# Swapping side chains on a minibinder against an SCP2 domain

A methionine, its long, flexible side chain flanked by two alanines, marked the site on the target, an SCP2 sterol-binding domain-containing protein from Actinomycetota.

Target sequence: MTTGTSERRRSPAAAFFDDLAGRGCEPLLKNVSGTIRFDLDDGGRVEHWSVSIDEGDVAVSHSRARADAVIRLAKSTFEGMIGGRVNAMAATLRGELVAEGDLSLMTMFQRVFPGPAGT

The binder was a helical miniprotein of 71 residues that initially could not be placed on the target with confidence.

Starting sequence: QREKARENALKWLYNMYEVSVKTGGVNSSEAKKKLEKIISVLSEAPSESFEEAVKKFEKYADKFEKYIQQQ

Co-folded model of the target and the binder:
């Protein structure tokens, strides 16, 4: 657990990536290979979460290295997405999410997000 | 601004359709119908009701995602 009261609490975003990495192999991604980097803007501070997928085997890091797709959005918007409250395409329509690079990779990855009503 | 965001959302929608059909789990005719309904919602929204148009878009996009996941 993170120590220090002024330090980052374990956010829903961090919990999501930690859980994803802990699975090792994600069945919904078994036909997916590539790297997606999420750049989460938290009040001007950008967190980098790089997700490397090799036919479903998921590894997560904080790398800033090149990725096949880069997704940029506010951390709060991302947390709404993993909580089933925000649709990624709707966020894109609002200009709250910018996706660059391989959109097919992001499309396949979004299947791991819970749907509305927590599916 | 909004026009760029709308273009980006349309790119994602078309990509979602293409991926879903290529994976073989989605009937292309039914997926195309659902996609066209989403596009029509975007095309019909007047500027003063942008937030309402986004909510309708979100509703139909969620249904499309669920349809794909069921296949």
């Amino acid at each position: 657990m993170t120590t220090g009261t002024s330090e980052r609490r374990r956010s829903p975003a961090a919990a999501f990536f930690d859980d994803l990495a802990g699975r090792g192999c994600e069945p919904l991604l078994k036909n997916v290979s590539g790297t997606i980097r999420f750049d989460l803007d938290d009040g001007g501070r950008v967190e980098h979460w790089s997700v490397s997928i090799d036919e479903g085997d998921v590894a997560v890091s904080h790398s800033r290295a090149r990725a096949d797709a880069v997704i940029r959005l506010a951390k709060s918007t991302f947390e709404g997405m993993i909580g089933g409250r925000v649709n990624a395409m709707a966020a894109t329509l609002r200009g709250e999410l910018v996706a660059e690079g391989d959109l097919s990779l992001m499309t396949m990855f979004q299947r791991v997000f819970p749907g509305p009503a927590g599916t | 601004q909004r026009e760029k965001a709308r273009e980006n959302a349309l790119k994602w929608l078309y990509n979602m359709y293409e991926v879903s059909v290529k994976t073989g789990g989605v009937n292309s005719s039914e997926a195309k119908k659902k996609l066209e309904k989403i596009i029509s919602v975007l095309s019909e929204a007047p500027s003063e009701s942008f937030e309402e148009a986004v909510k309708k878009f979100e509703k139909y996009a969620d249904k499309f995602e669920k349809y794909i996941q069921q296949q």

Nothing was measured in a lab: all structures and outcomes were computed predictions. Each mutant carried swaps in the binder and was compared with the working design, the best so far.

## W12Y/E58K

Trp12 in the binder's helix 1 became tyrosine, and Glu58 in helix 3 became lysine; neither had assignable contacts. Were the binder to take on both, the prediction ran, binding would weaken. The mutant also lacked a reliable pose, so contacts offered no explanation, and the starting design stayed.

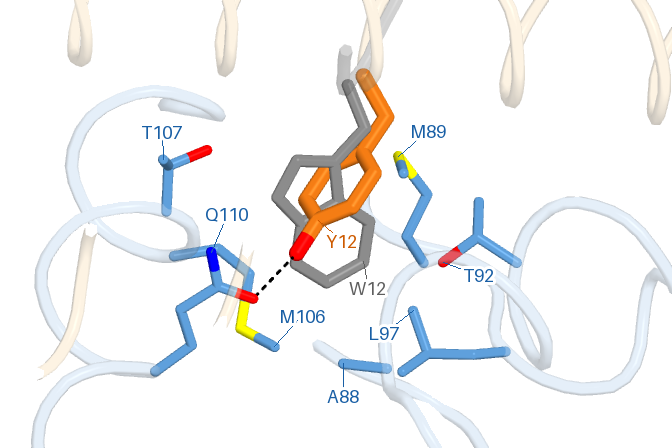
W12Y is shown near target Met89, Met106 and Gln110, with the old side chain gray, the new one orange and target residues blue. These views use one predicted model apiece and draw its polar contacts as dashes; the text follows the consensus of the predictions, so the two can differ.

## A5L/N15T

In helix 1 of the still unplaced binder, Ala5 became leucine and Asn15 threonine. When these swaps were applied, predicted contact with the target strengthened greatly, and this became the working design. Leu5 lay against target Leu93 and Gly95, and Thr15 against target Leu103 and Ser104. Added nonpolar surface may have anchored the helix, though neither swap could be credited alone.

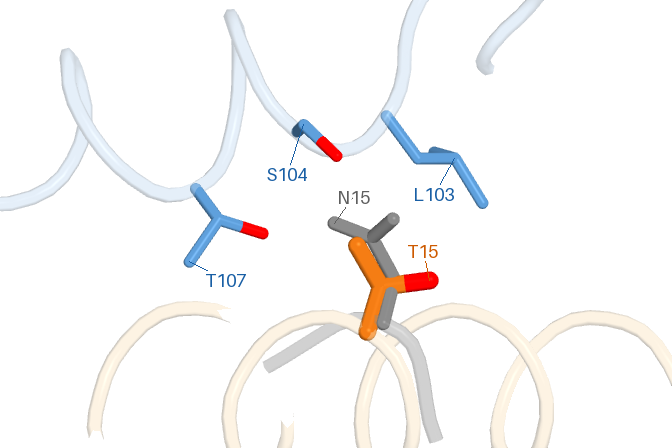
N15T is shown with target Leu103, Ser104 and Thr107.

## M16F

Met16 in helix 1, which touched target Met89 and Thr107, became phenylalanine. With M16F, the binder's modelled hold loosened sharply. No dependable pose remained, perhaps because a rigid ring could not fit where methionine could bend.

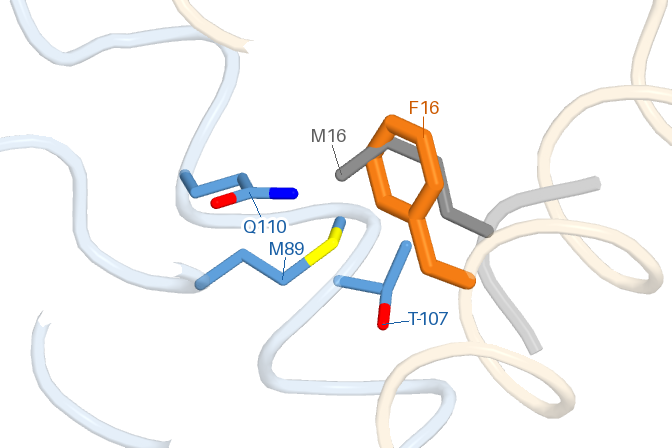
M16F is shown with target Met89, Thr107 and Gln110.

## L5I/V54A

Leu5, against target Leu93 and Gly95, became isoleucine, while Val54 in helix 3, against target Leu93 and Arg94, became alanine. Modelling suggested that the binder lost much of its affinity. Its placement became uncertain. Earlier branching at position 5, lost bulk at 54, or both may have spoiled the fit around target Leu93.

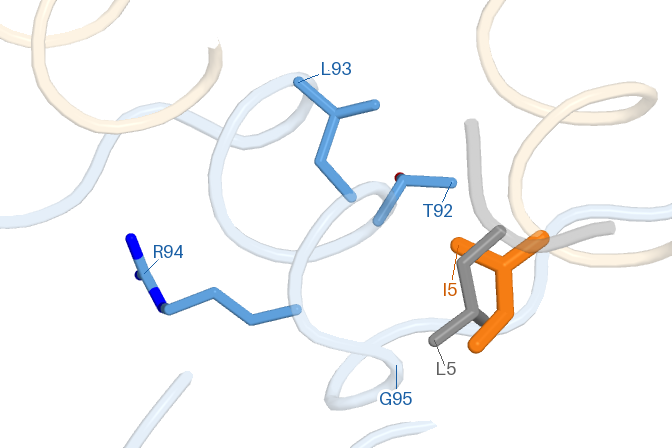
L5I is shown with target Leu93 and Gly95.

## D62I

Asp62 in helix 3, which hydrogen-bonded to target Asn87 and touched Pro116, became isoleucine. The predicted result of taking on this swap was a large loss of binding. The pose was no longer defined, plausibly because a hydrocarbon side chain could not keep that hydrogen bond.

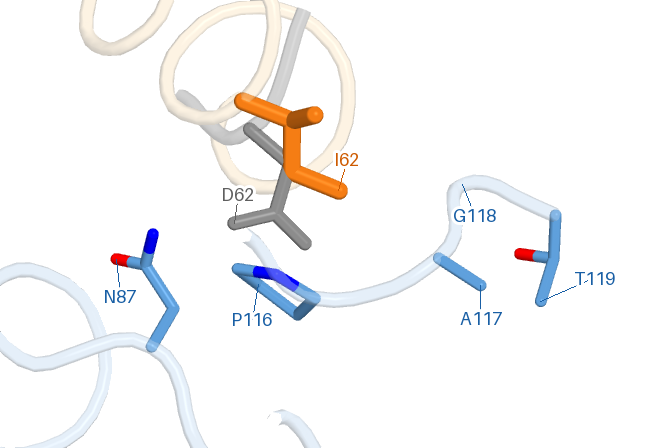
D62I is shown with target Asn87 and Pro116.

## L42V

Leu42, which reached from helix 2 to target Leu93, became valine. When L42V was applied, computed binding weakened, and the swap was dropped. Val42 made no consistent contact with the target, probably because it was too short.

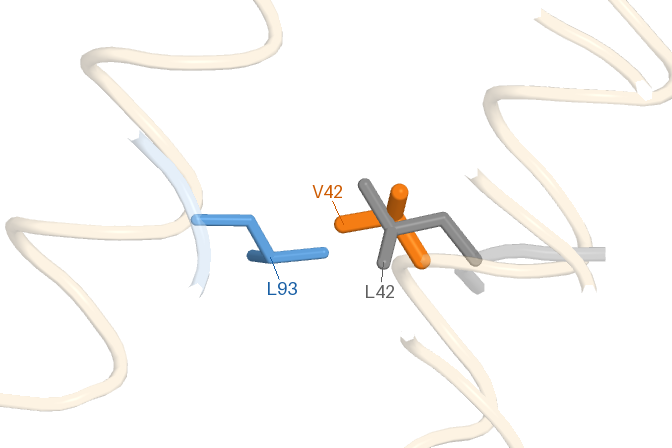
L42V is shown with target Leu93.

## R6I/V19S

In helix 1, Arg6, beside target Leu93, became isoleucine, and Val19, against target Ser104, Thr107 and Met108, became serine. With both, the predicted hold was about unchanged, so the working design stayed. Ile6 still touched target Leu93, Ser19 had no lasting contact, and binder Glu51 gained a salt bridge to target Arg94. Either these changes mattered little or they offset one another.

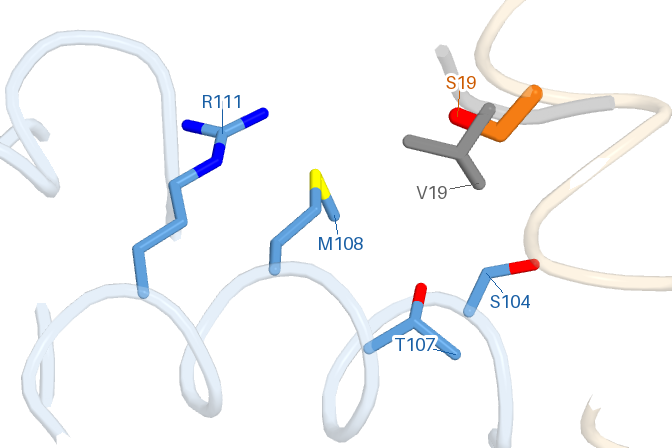
V19S is shown with target Ser104, Thr107 and Met108.

## T15S/F57I

Thr15, against target Leu103 and Ser104, became serine, and Phe57 in helix 3, covering target Met89, Ala90 and Leu93, became isoleucine. Modelling suggested a steep fall in affinity. The mutant could not be reliably placed. Both swaps removed nonpolar surface, a methyl group in one case and a broad ring in the other, and either might have been responsible.

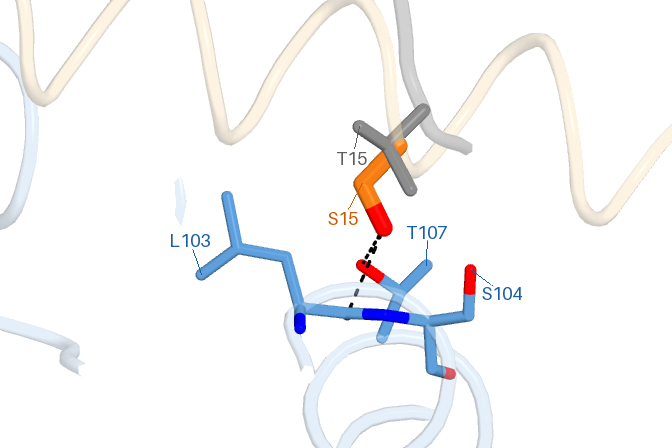
T15S is shown with target Leu103, Ser104 and Thr107.

## V54Q

Val54, next to target Leu93 and Arg94, became glutamine. Were the binder to adopt V54Q, the expected result would be a large loss of binding. No trustworthy pose emerged. A longer, polar side chain was probably a poor substitute for compact valine against the target's leucine.

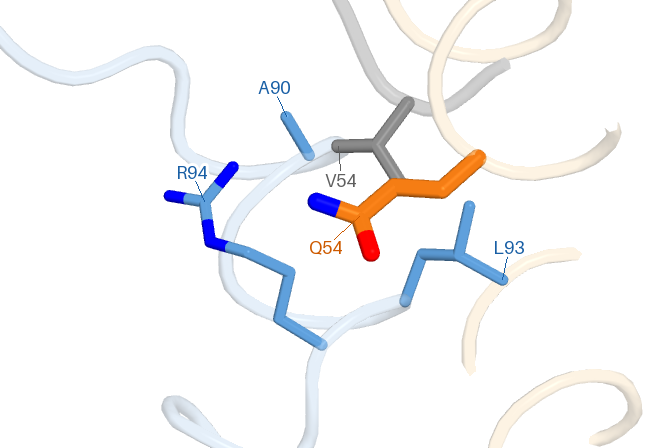
V54Q is shown with target Ala90, Leu93 and Arg94.

## K11Y/E58Y

Tyrosines replaced Lys11 in helix 1 and Glu58. Lys11 had touched target Leu103, while Glu58 had rested against target Asn87 and Ala90, hydrogen-bonded to the Asn87 backbone and formed a salt bridge with Arg94. When the pair was applied, predicted contact weakened severely. The binder had no settled position. Losing the carboxylate's partners was a plausible cause, although K11Y could have contributed.

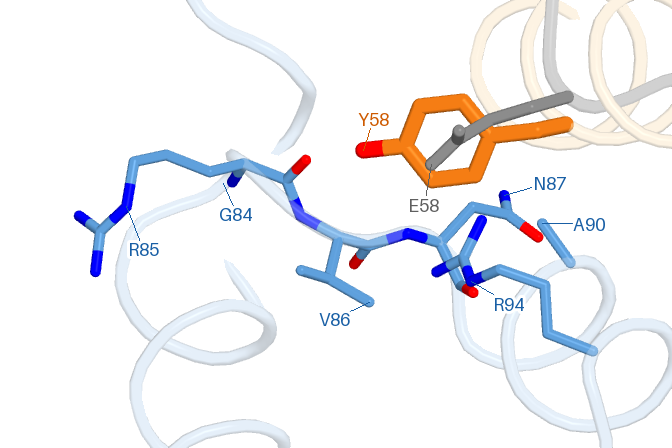
E58Y is shown laid onto the earlier design's pose, with target Asn87, Ala90 and Arg94.

## D62N

Asp62, the partner of target Asn87 and Pro116, became asparagine. With D62N, the modelled hold tightened, and the mutant became the working design. Asn62 kept both the hydrogen bond and the proline contact. Elsewhere, binder Thr23 gained a hydrogen bond to target Arg111, and target Thr107 touched binder Thr15 instead of Val19. Unlike isoleucine, asparagine preserved aspartate's shape and ability to hydrogen-bond, so this spot seemed to prefer a polar group without the charge.

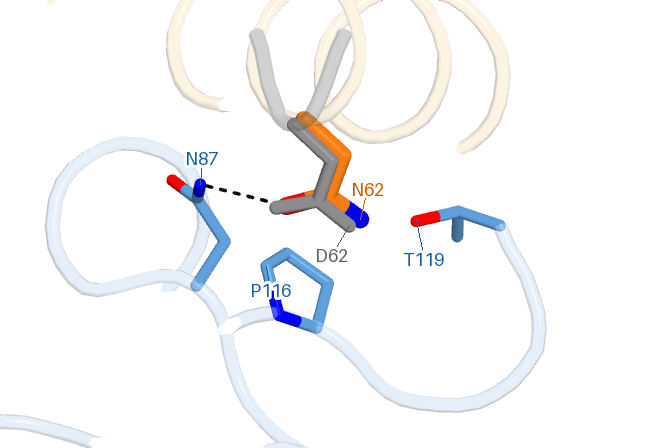
D62N is shown with target Asn87, Pro116 and Thr119.

## E65A

Glu65 in helix 3, which hydrogen-bonded to target Asn87 and touched Met89, became alanine. Modelling suggested that much of the affinity was lost. The pose became unreliable, presumably because a methyl group offered neither glutamate's reach nor its hydrogen bond.

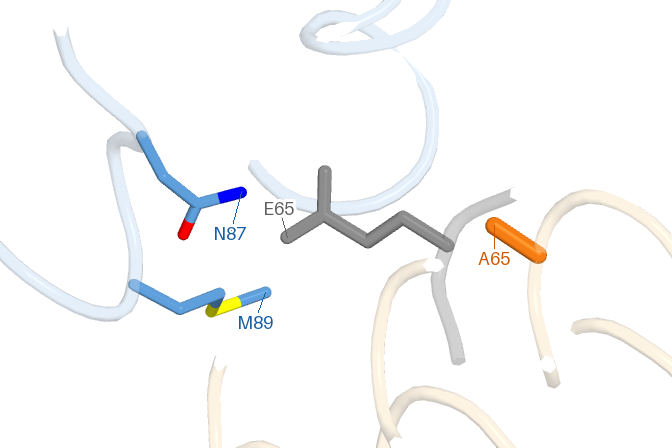
E65A is shown with target Asn87 and Met89.

## L13G/E65D

Leu13 in helix 1, against target Met89, became glycine, and Glu65, against target Asn87 and Met89, became aspartate. Taking on both was predicted to cost a great deal of binding. No clear placement survived. Glycine removed a side chain and may have destabilized the helix, while aspartate may have fallen short of target Asn87; the effects could not be separated.

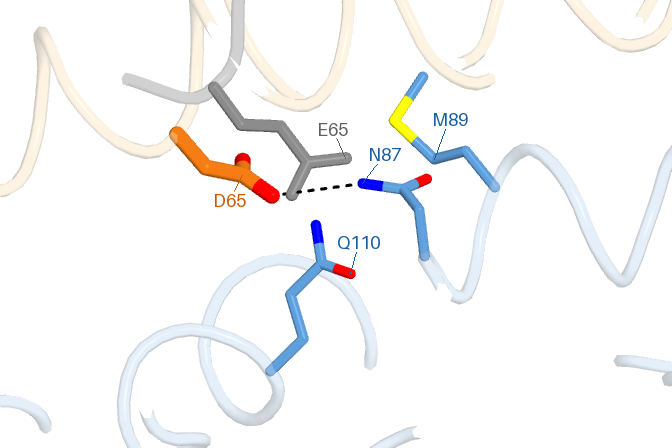
E65D is shown with target Asn87, Met89 and Gln110.

## W12Y

Trp12 became tyrosine, this time alone. In the working design it nestled among target Ala88, Met89, Leu97, Ala99, Leu103, Met106 and Gln110, hydrogen-bonding to the last. When W12Y was applied, computed binding weakened drastically. The binder could no longer be positioned with confidence. Tyrosine's single ring probably could not fill this largely nonpolar pocket or present its polar group where the indole had.

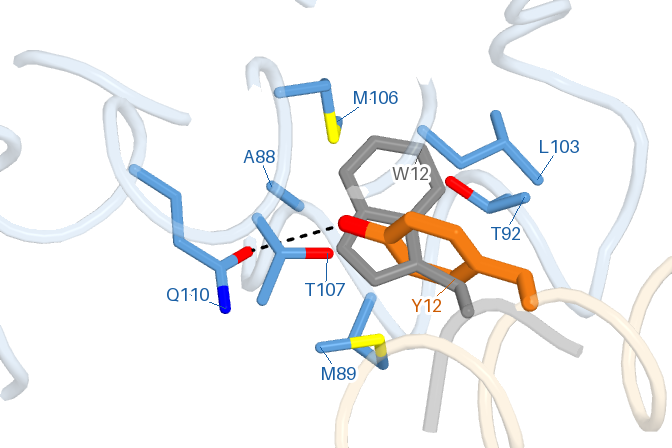
W12Y is shown with target Met89, Leu103, Met106 and Gln110.

## N62Q

Asn62, hydrogen-bonded to target Asn87 and resting on Pro116, became glutamine. With N62Q, the predicted hold loosened greatly. The pose was left in doubt. The amide was the same but sat one methylene farther out, suggesting that this position needed the length of aspartate or asparagine as well as their polarity.

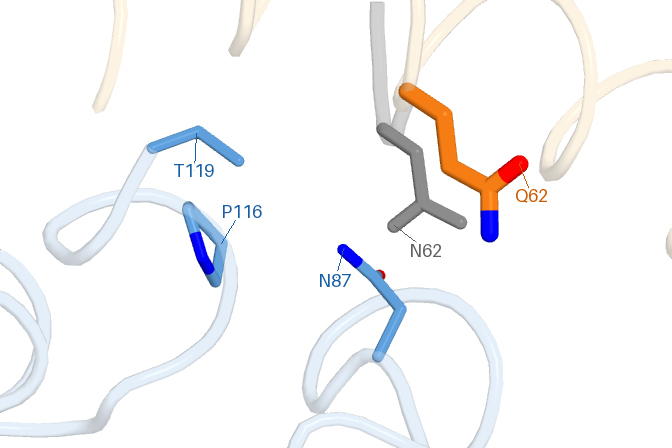
N62Q is shown with target Asn87, Pro116 and Thr119.

## G24L

Gly24 in helix 1, which had no regular target contact, became leucine. Modelling suggested that the binder gained affinity, and this became the working design. Leu24 lay against target Met108 and Arg111, probably covering surface that glycine had left bare.

Other contacts shifted too. Target Thr107 gained a hydrogen bond from binder Trp12 and touched Val19 again instead of Thr15. Binder Thr23 traded its hydrogen bond to target Arg111 for contact with Met108, and binder Glu65 left target Met89.

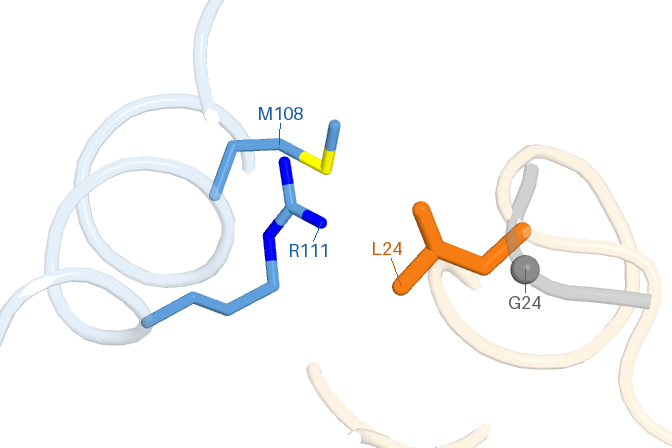
G24L is shown with target Met108 and Arg111.

## Q69R

Gln69 in helix 3, without a stable partner on the target, became arginine. Were the binder to take on Q69R, predicted binding would be about the same. Arg69 hydrogen-bonded to the backbone of target Phe113 and touched Gly115. These contacts may only have repaid the cost of ordering a flexible side chain, and the swap was not kept.

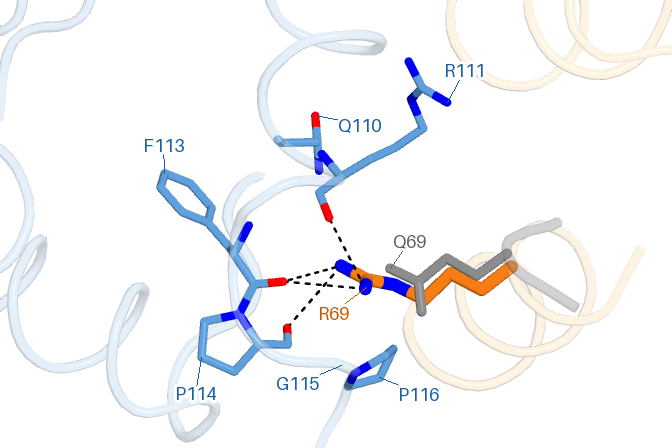
Q69R is shown with target Phe113 and Gly115.

## V54D

Val54, against target Leu93 and Arg94, became aspartate. When V54D was applied, modelled contact weakened, and valine stayed. Asp54 touched target Arg94 without forming a salt bridge, and both it and binder Phe50 lost target Leu93. The loss was milder than with glutamine, but again suggested a need for nonpolar packing here.

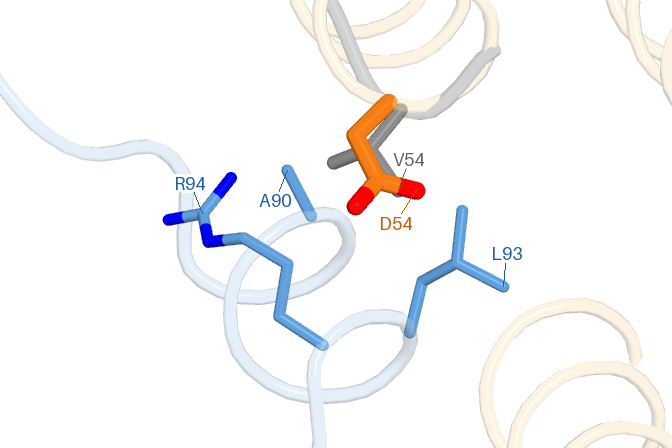
V54D is shown with target Ala90, Leu93 and Arg94.

## W12F/V54Q

Trp12, in its pocket and hydrogen-bonded to target Thr107 and Gln110, became phenylalanine, while Val54, against target Leu93 and Arg94, became glutamine. With both, the computed hold loosened sharply. No credible pose remained. Phenylalanine lacked the indole's size and hydrogen-bond donor, but V54Q had been very damaging alone, so the share of W12F was unknown.

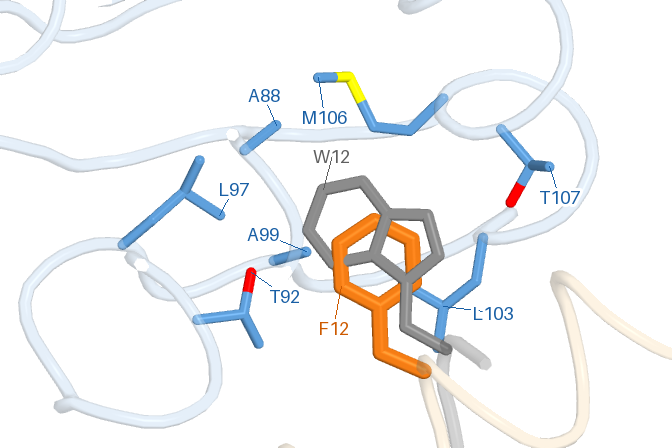
W12F is shown with target Leu97, Leu103, Met106 and Thr107.

## The final design and the target's preferences

The best design carried A5L/N15T/G24L/D62N. It had a confidently modelled interface and was predicted to bind far better than the start.

Final sequence: QREKLRENALKWLYTMYEVSVKTLGVNSSEAKKKLEKIISVLSEAPSESFEEAVKKFEKYANKFEKYIQQQ

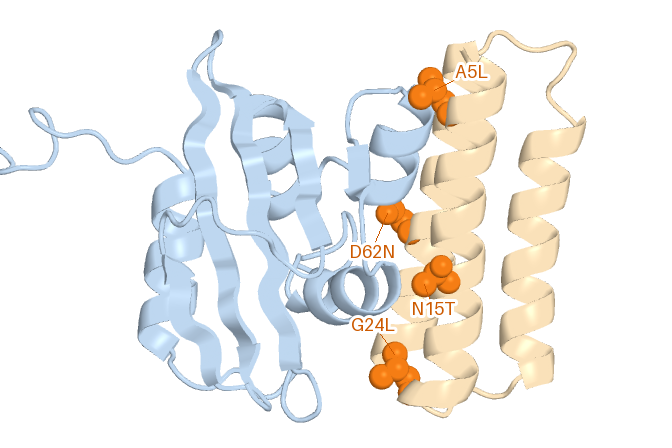
The final complex is shown with the target pale blue, the binder pale orange and side chains that differ from the start as orange spheres.

Along binder helix 1, the predictions favored a mostly nonpolar face built around Trp12, which filled the pocket lined by target Met89, Leu103 and Met106. Flexible Met16 suited target Met89 and Thr107, and Leu24 extended the face to target Met108 and Arg111. Leu5 and Thr15, on target Leu93 and Leu103 respectively, were favored as a pair.

Around target Leu93, the predictions favored compact, nonpolar Val54 and leucine over valine at binder position 42. Target Asn87 called for hydrogen-bonding partners: a short, neutral amide at binder position 62 and glutamate at 65. Binder Leu13, Phe57 and Glu58 also looked worth keeping, although they were changed only in pairs.

The predictions argued against a smaller ring at binder position 12, a rigid ring at 16, polar side chains at 54, a longer or nonpolar side chain at 62, and truncation at 65.